A nanobody against a bacterial cupin domain

A loop threonine with an accessible main chain is the most distinctive residue of this site on a bacterial cupin domain-containing protein, since the nanobody meets it backbone to backbone. All structures here are models, and their consequences for binding are estimates that no experiment has checked.

Target: MISRYSPEAEFHTSEQCHILELHNSPLDEGCSIARARVEPGVTTQLHALHGTAERYVILTGEGQVSLGGRETLTVGELDVVTIAAGESQCITNIGEQDLVFLCVCTPRFRQENYVNLEP

Starting nanobody: QVQLVETGGGLVQPGGSLKLSCAASGSLSDFLVVGWYRQAPGKQRELVATMTYRGRTYSEDSVKGRFTISRDNAKNTVYLQMNSLKPEDTAVYYCNARDLKNIAVGYWGQGTQVTVSS

Structure prediction before any mutation:
Amino acid sequence: MISRYSPEAEFHTSEQCHILELHNSPLDEGCSIARARVEPGVTTQLHALHGTAERYVILTGEGQVSLGGRETLTVGELDVVTIAAGESQCITNIGEQDLVFLCVCTPRFRQENYVNLEP
Amino acid sequence: QVQLVETGGGLVQPGGSLKLSCAASGSLSDFLVVGWYRQAPGKQRELVATMTYRGRTYSEDSVKGRFTISRDNAKNTVYLQMNSLKPEDTAVYYCNARDLKNIAVGYWGQGTQVTVSS
Repeated sequence: MISRYSPEAEFHTSEQCHILELHNSPLDEGCSIARARVEPGVTTQLHALHGTAERYVILTGEGQVSLGGRETLTVGELDVVTIAAGESQCITNIGEQDLVFLCVCTPRFRQENYVNLEP
Repeated sequence: QVQLVETGGGLVQPGGSLKLSCAASGSLSDFLVVGWYRQAPGKQRELVATMTYRGRTYSEDSVKGRFTISRDNAKNTVYLQMNSLKPEDTAVYYCNARDLKNIAVGYWGQGTQVTVSS
């Protein structure tokens, strides 16, 4: 199976980032891959994914990430952030260019598993 | 516990201007980023503008060139100057700040209504 790159399908979310689904199919329940793009100075919505672990693979830019409510850690290109299922997460673009990373979810991302943790 | 209080909302005609203020109960130097969000009835809350602790600003495309975020550290206050207002800018505007050392710690104000008559 080939999931074709379709950049025109990128959409802006209320989660404060631009998402492009690269691969998310019911035919592959084990994994999904999205590209997230966060503009400078933006913090993504604090959230957790029920039942799904996630990895951010940083492609460009500089971020500060919070996992499980712990102190923030700085991340840059080719750093990988591993987020356990149910762990709270958010990331801020602290750089001057877009922060771009892959979101690799195991099992695949499903919107019904997304829990908004903002008040 | 940090409190954020927004003021400056109101009714304005299209093409008009408003300046929103967000007074913080603590020092602005304690925040990684401060910002303004808005929520129109029946819509999701959306980002309007932010400023990092280094002074870098961001504005959404729909308000770029019309809205300017700024701050006064001596007054612990964040501002949003809104010019050339349009009916689609009608919303409740919220101030937000993220803790410098732990961005999961976020503070939200109660909001201030901005209404642009059409």

Numbering runs sequentially along each chain, without an antibody scheme. The threonine is the target's Thr72, which pairs with Lys101 in the nanobody's CDR3, while the binder's Ile103 lies against the neighboring strands. In CDR1, Leu32 rests on the target's Thr92 and Ile94. CDR2 faces the target's Glu39–Val42 loop and Glu96. Each step makes one or two substitutions in the running best and is compared with it.

1. Lys101→Arg in CDR3 is predicted to be helpful and is carried forward. Both residues hydrogen-bond to the target's Thr72 through their backbone, and arginine makes no new salt bridge, although the target's Glu71 is near. The binder's Ile103 trades packing on Thr72 for a hydrogen bond from its main chain. The loop may sit a little differently, but the contacts give no clear explanation.

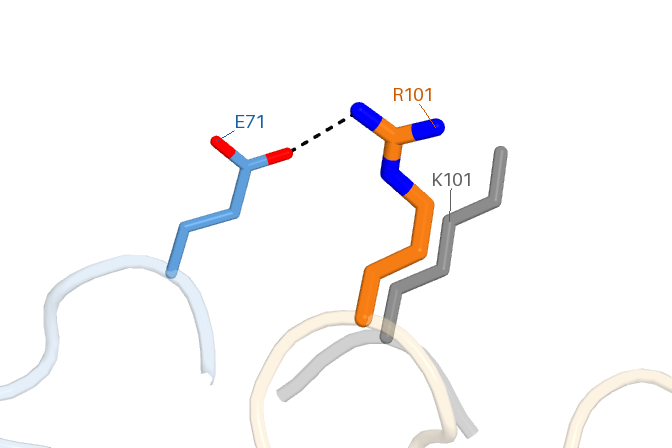
Lys101→Arg near the target's Glu71, with the old side chain gray, the new one orange and target residues blue. These views use one predicted model apiece and draw its polar contacts as dashes; only those that persist from model to model count as bonds in the text.

2. With Tyr58→Phe in CDR2 and Ile103→Asn in CDR3, computed binding goes down sharply, and no reliable complex emerges. Tyr58 hydrogen-bonds to the target's Glu39, which phenylalanine cannot do. Ile103 packs against the target's Val65, Ser66, Cys90 and Ile91, a largely nonpolar patch where an amide would probably be poorly satisfied. This step alone cannot divide the blame.

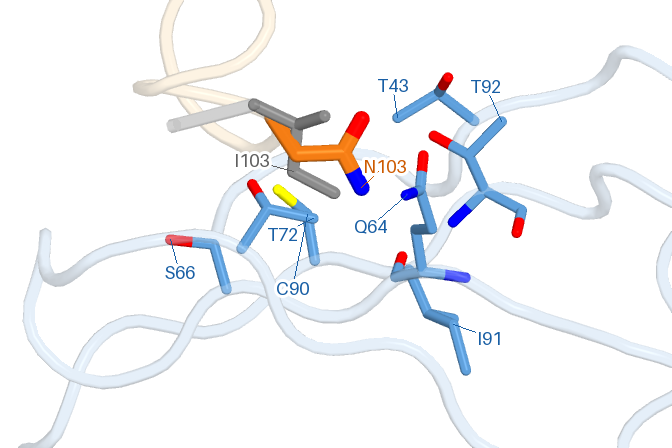
Ile103→Asn, overlaid on the earlier pose, with target residues including Ser66, Cys90 and Ile91.

3. Leu32→Ile in CDR1 with Thr50→Val in CDR2 gives a poorer predicted binder. Leucine spans the target's Gln64, Thr92 and Ile94, whereas isoleucine reaches only Ile94. Valine packs on the target's Gly41 and Val42 but lacks the hydroxyl that bonds Thr50 to the Gly41 backbone. The binder's Arg98 also loses its salt bridge to Glu118, and Arg101 its backbone pairing with Thr72, suggesting a shift across the interface.

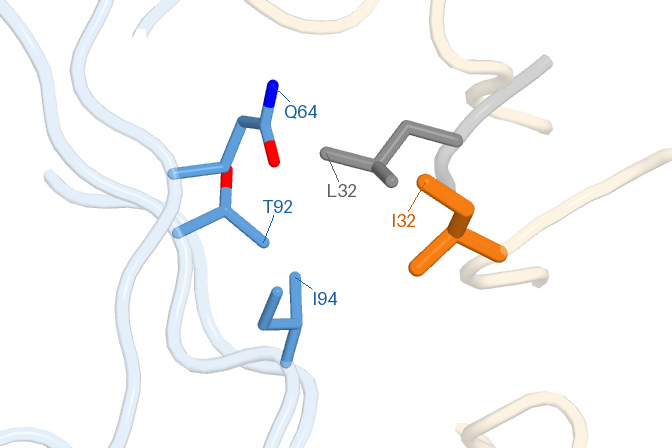
Leu32→Ile beside the target's Gln64, Thr92 and Ile94.

4. Ala104→Ile in CDR3 is predicted to be very harmful, leaving the nanobody without a well-defined position. The alanine only grazes the target's Leu46, Ser66, Gly69 and Cys90. Such light contact can look like room to grow, but the space is probably too tight for a larger, branched side chain.

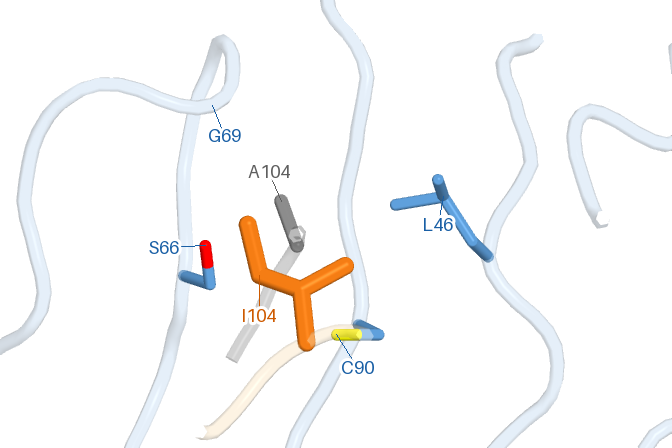
Ala104→Ile among the target's Leu46, Ser66, Gly69 and Cys90.

5. The pair Arg101→Ser and Ile103→Trp, both in CDR3, is expected to reduce affinity greatly, and the model finds no convincing way to dock it. Serine could in principle keep arginine's backbone bonds to the target's Thr72. The indole is the likelier problem, being much bulkier than the isoleucine fitted against the target's Val65, Cys90 and Ile91, though neither change is tested alone.

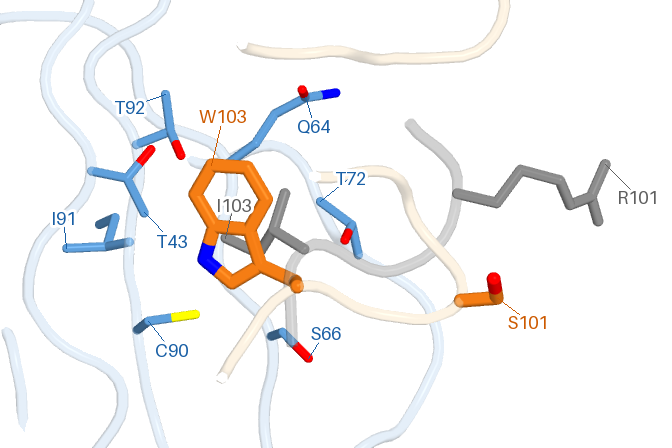
Ile103→Trp and Arg101→Ser, overlaid on the earlier pose, with target residues including Thr72, Cys90 and Ile91.

6. Tyr58→Phe on its own is predicted to be harmless but brings no gain, so tyrosine stays. The ring still packs on the target's Glu39 and Val42, and the hydrogen bond to Glu39 disappears at no evident cost. The hydroxyl seems dispensable, which points to Ile103→Asn as the main trouble in step 2.

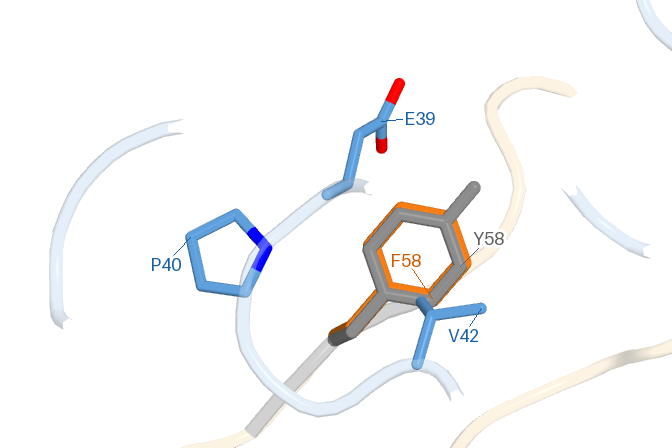
Tyr58→Phe beside the target's Glu39, Pro40 and Val42.

7. Val33→Lys in CDR1 makes a far poorer predicted binder, with no trustworthy pose. Valine sits just within reach of the target's Gly41 and Thr43. Lysine is longer and charged, and would probably be trapped against this uncharged surface, away from water.

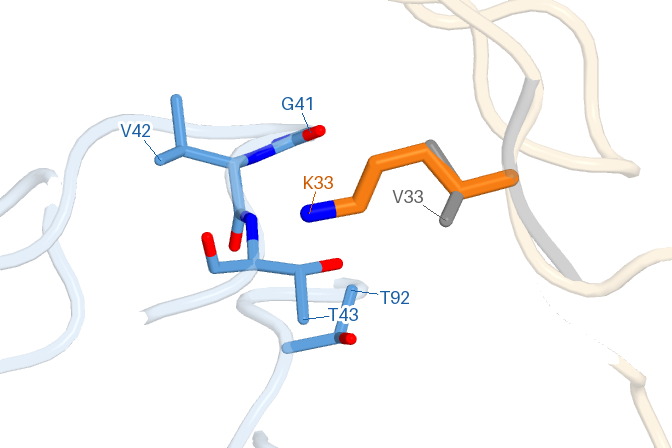
Val33→Lys, overlaid on the earlier pose, near the target's Gly41, Val42, Thr43 and Thr92.

8. After Leu32→Ala, the nanobody is predicted to bind more weakly. Leucine's packing on the target's Gln64, Thr92 and Ile94 shrinks to a glancing contact with Gln64. The binder's framework residues Gln44 and Arg45 also lose hydrogen bonds to the target's Ser14 and Pro119. Alanine apparently gives up the packing and offers nothing in exchange.

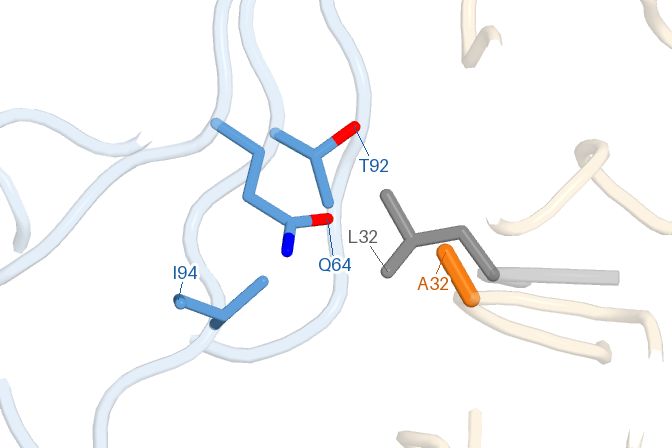
Leu32→Ala facing the target's Gln64, Thr92 and Ile94.

9. Val33→Thr in CDR1 and Arg56→Tyr in CDR2 are together expected to enhance affinity substantially, and both join the running best. Threonine, about the size of valine, now packs on the target's Gly41. Tyrosine lies against the target's Glu96, giving up arginine's salt bridge there and its contact with Pro40. The binder's Thr50 moves its hydrogen bond from the Gly41 backbone to that of Pro40, and packs on Gly41. A closer fit around this turn may outweigh an exposed ion pair, but the credit belongs to the two substitutions jointly.

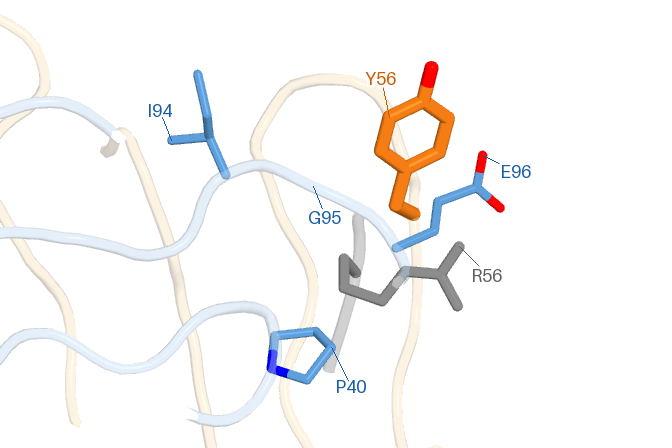
Arg56→Tyr near the target's Pro40, Ile94, Gly95 and Glu96.

10. Computed binding goes up with Leu32→Ser, which is kept. Serine replaces leucine's packing on the target's Gln64, Thr92 and Ile94 with a hydrogen bond to Gln64. The binder's Tyr53 now packs on Ile94, and the backbones of its Leu100 and Asn102 bond to the target's Thr72. The hydroxyl plausibly supplies the compensation that alanine lacks, although the surrounding design has also changed since step 8.

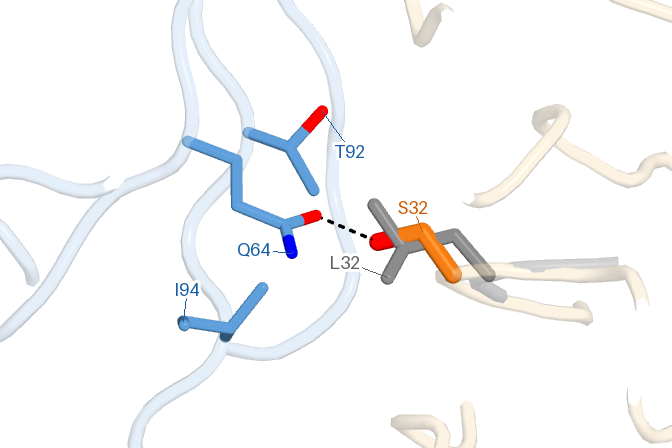
Leu32→Ser with the target's Gln64, Thr92 and Ile94.

11. Thr50→Ser and Tyr58→Glu, both in CDR2, are predicted to be strongly harmful, and the complex no longer models with confidence. Serine keeps a hydroxyl for the target's Pro40 backbone but loses a methyl group that may help Thr50 pack on Gly41. Glutamate replaces a ring lying on the target's Glu39 and Pro40 with a negative charge. Repulsion from Glu39 is a likely contributor, though it is not isolated here.

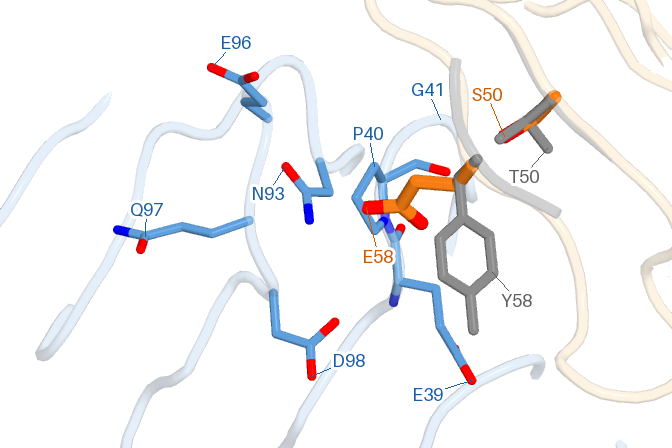
Thr50→Ser and Tyr58→Glu, overlaid on the earlier pose, with target residues including Glu39, Pro40 and Gly41.

12. Thr52→Asn in CDR2 with Gly106→Ala in CDR3 is a better predicted binder and becomes the running best. Threonine only packs on the target's Ile94. Asparagine keeps that contact, reaches Gly41 and hydrogen-bonds to the backbone of Asn93, Ile94 and Gly95, a task well suited to an amide that both donates and accepts. The binder's Arg54 also engages Ile94. Neither residue at position 106 touches the target steadily, so the asparagine is the more visible explanation, but alanine could help by stiffening CDR3.

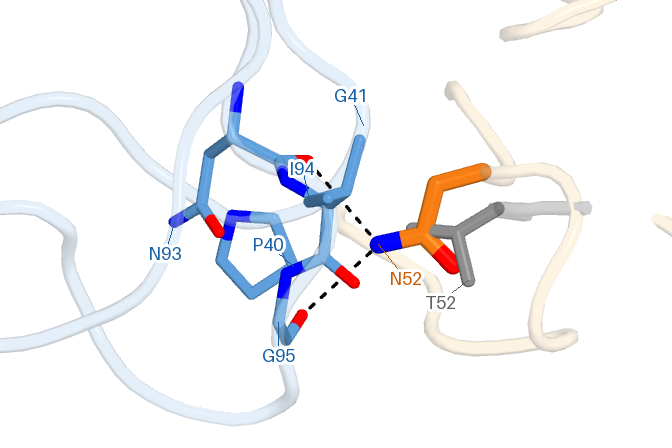
Thr52→Asn among the target's Pro40, Gly41, Asn93, Ile94 and Gly95.

13. With Met51→Leu in CDR2 and Ala104→Leu in CDR3, the design is predicted to bind much more weakly. Position 51 only brushes the target's Gly41 either way. Leu104 extends alanine's contact with the target's Leu46 to Ser66, Ser88 and Gln89, but the binder's Asn102 loses its hydrogen bond to Ser66 and Ile103 stops packing there. As in step 4, bulk at 104 seems to crowd the loop, though an internal effect of Leu51 cannot be excluded.

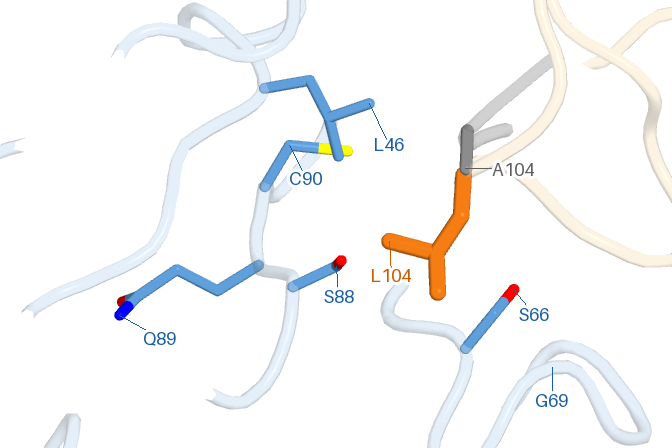
Ala104→Leu with target residues including Leu46, Ser66, Ser88 and Gln89.

14. Thr33→Tyr in CDR1 and Asp99→Tyr in CDR3 send computed binding steeply down, with no settled arrangement of the two proteins. Thr33 already lies against the target's Gly41, so a ring probably has nowhere to go, in keeping with the lysine result. Asp99 hardly meets the target's Thr72, but replacing it might disturb the shape of CDR3.

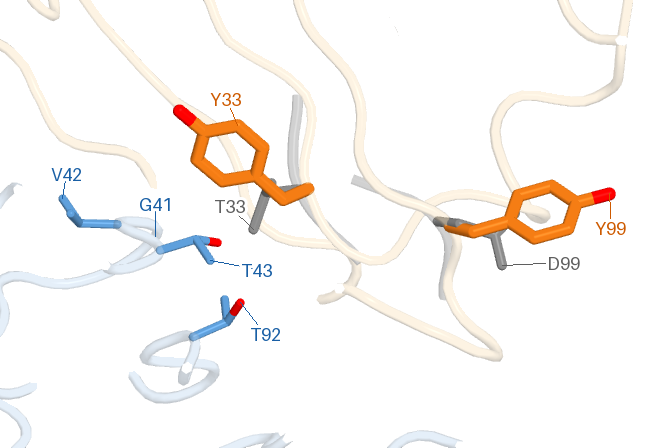
Thr33→Tyr and Asp99→Tyr, with the target's Gly41, Val42, Thr43 and Thr92.

15. Leu100→Ile in CDR3 leaves predicted binding essentially unchanged, and leucine is retained. Both residues bond to the target's Thr72 through their main chain, so exchanging one isomer for the other presumably matters little.

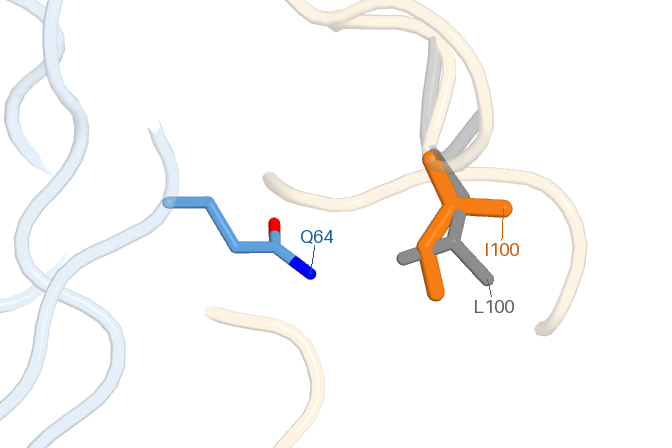
Leu100→Ile near the target's Gln64.

16. Thr50→Trp with Tyr56→Arg, both in CDR2, is expected to reduce affinity severely. Where threonine packs on the target's Gly41, tryptophan spreads over Pro40, Gly41, Ile94 and Gly95 and bonds to the Pro40 backbone. However, the binder's Asn52 loses its packing on Gly41 and Ile94 and its bond to Asn93, as though displaced by the indole. Arginine forms a salt bridge with the target's Glu62 but abandons tyrosine's packing on Gly95 and Glu96. The new contacts seem a poor trade for the old.

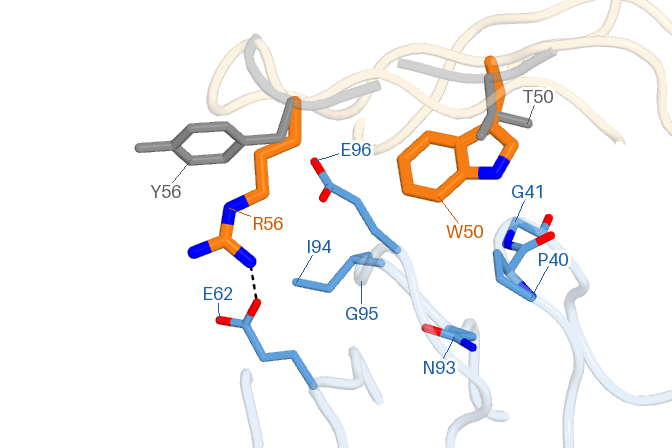
Thr50→Trp and Tyr56→Arg, with the old binder overlaid on the new pose, near target residues including Pro40, Glu62, Ile94 and Glu96.

17. Tyr56→Lys in CDR2 and Ile103→Pro in CDR3 yield a much poorer predicted binder that cannot be placed reliably. Lysine removes the ring from the target's Gly95 and Glu96. Proline is unlikely to reproduce isoleucine's packing on the target's Gln64, Val65, Ser66, Cys90 and Ile91, and it constrains a backbone that bonds to Thr72. Either change could be responsible.

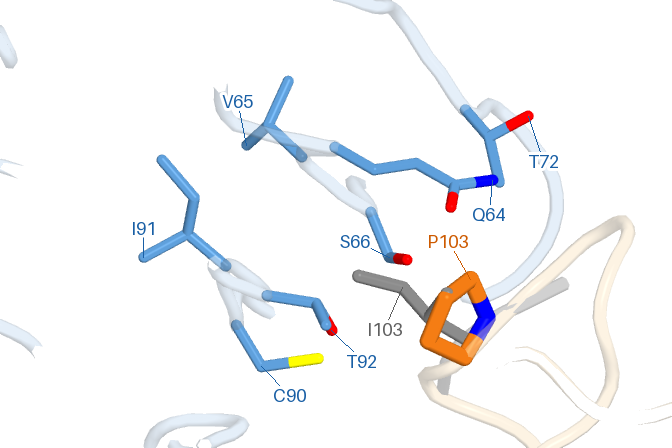
Ile103→Pro with target residues including Val65, Thr72, Cys90 and Ile91.

The best design overall comes from step 12 and carries Leu32→Ser, Val33→Thr, Thr52→Asn, Arg56→Tyr, Lys101→Arg and Gly106→Ala. Its interface is modeled with confidence, and it is predicted to bind far more tightly than the starting nanobody.

Final nanobody: QVQLVETGGGLVQPGGSLKLSCAASGSLSDFSTVGWYRQAPGKQRELVATMNYRGYTYSEDSVKGRFTISRDNAKNTVYLQMNSLKPEDTAVYYCNARDLRNIAVAYWGQGTQVTVSS

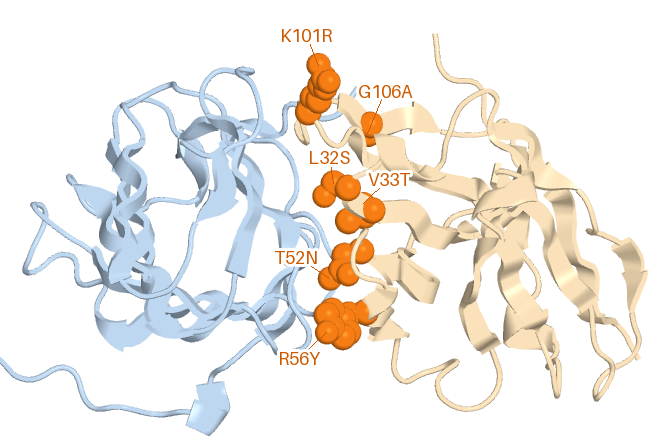
The final complex, with the target pale blue, the binder pale orange and side chains that differ from the start as orange spheres.

For this target, the predictions favor a CDR3 whose backbone, from 100 to 103, can hydrogen-bond to the target's Thr72, with arginine preferred over lysine at 101. Asn102 bonds to the target's Ser66, Ile103 covers the patch around Val65, Cys90 and Ile91, and a small Ala104 fits against Leu46. In CDR1, they favor serine at 32, bonding to the target's Gln64, and a compact residue such as threonine at 33, against Gly41. In CDR2, they favor Thr50 on that same glycine, an amide at 52 for the target's Asn93–Gly95 backbone, and aromatic rings at 56 and 58 over Glu96 and Glu39. The binder's Arg54 and Arg98 form salt bridges with Glu62 and Glu118, though neither is tested by substitution.

With the caution that many substitutions come in pairs, the predictions argue against bulk at binder positions 33, 50 and 104, against a polar, oversized or proline replacement for Ile103, against an acid at 58, and against exchanging the ring at 56 for a positive charge. The modeled site favors close-fitting side chains and hydrogen bonds involving the backbone over larger groups that add contacts at their neighbors' expense.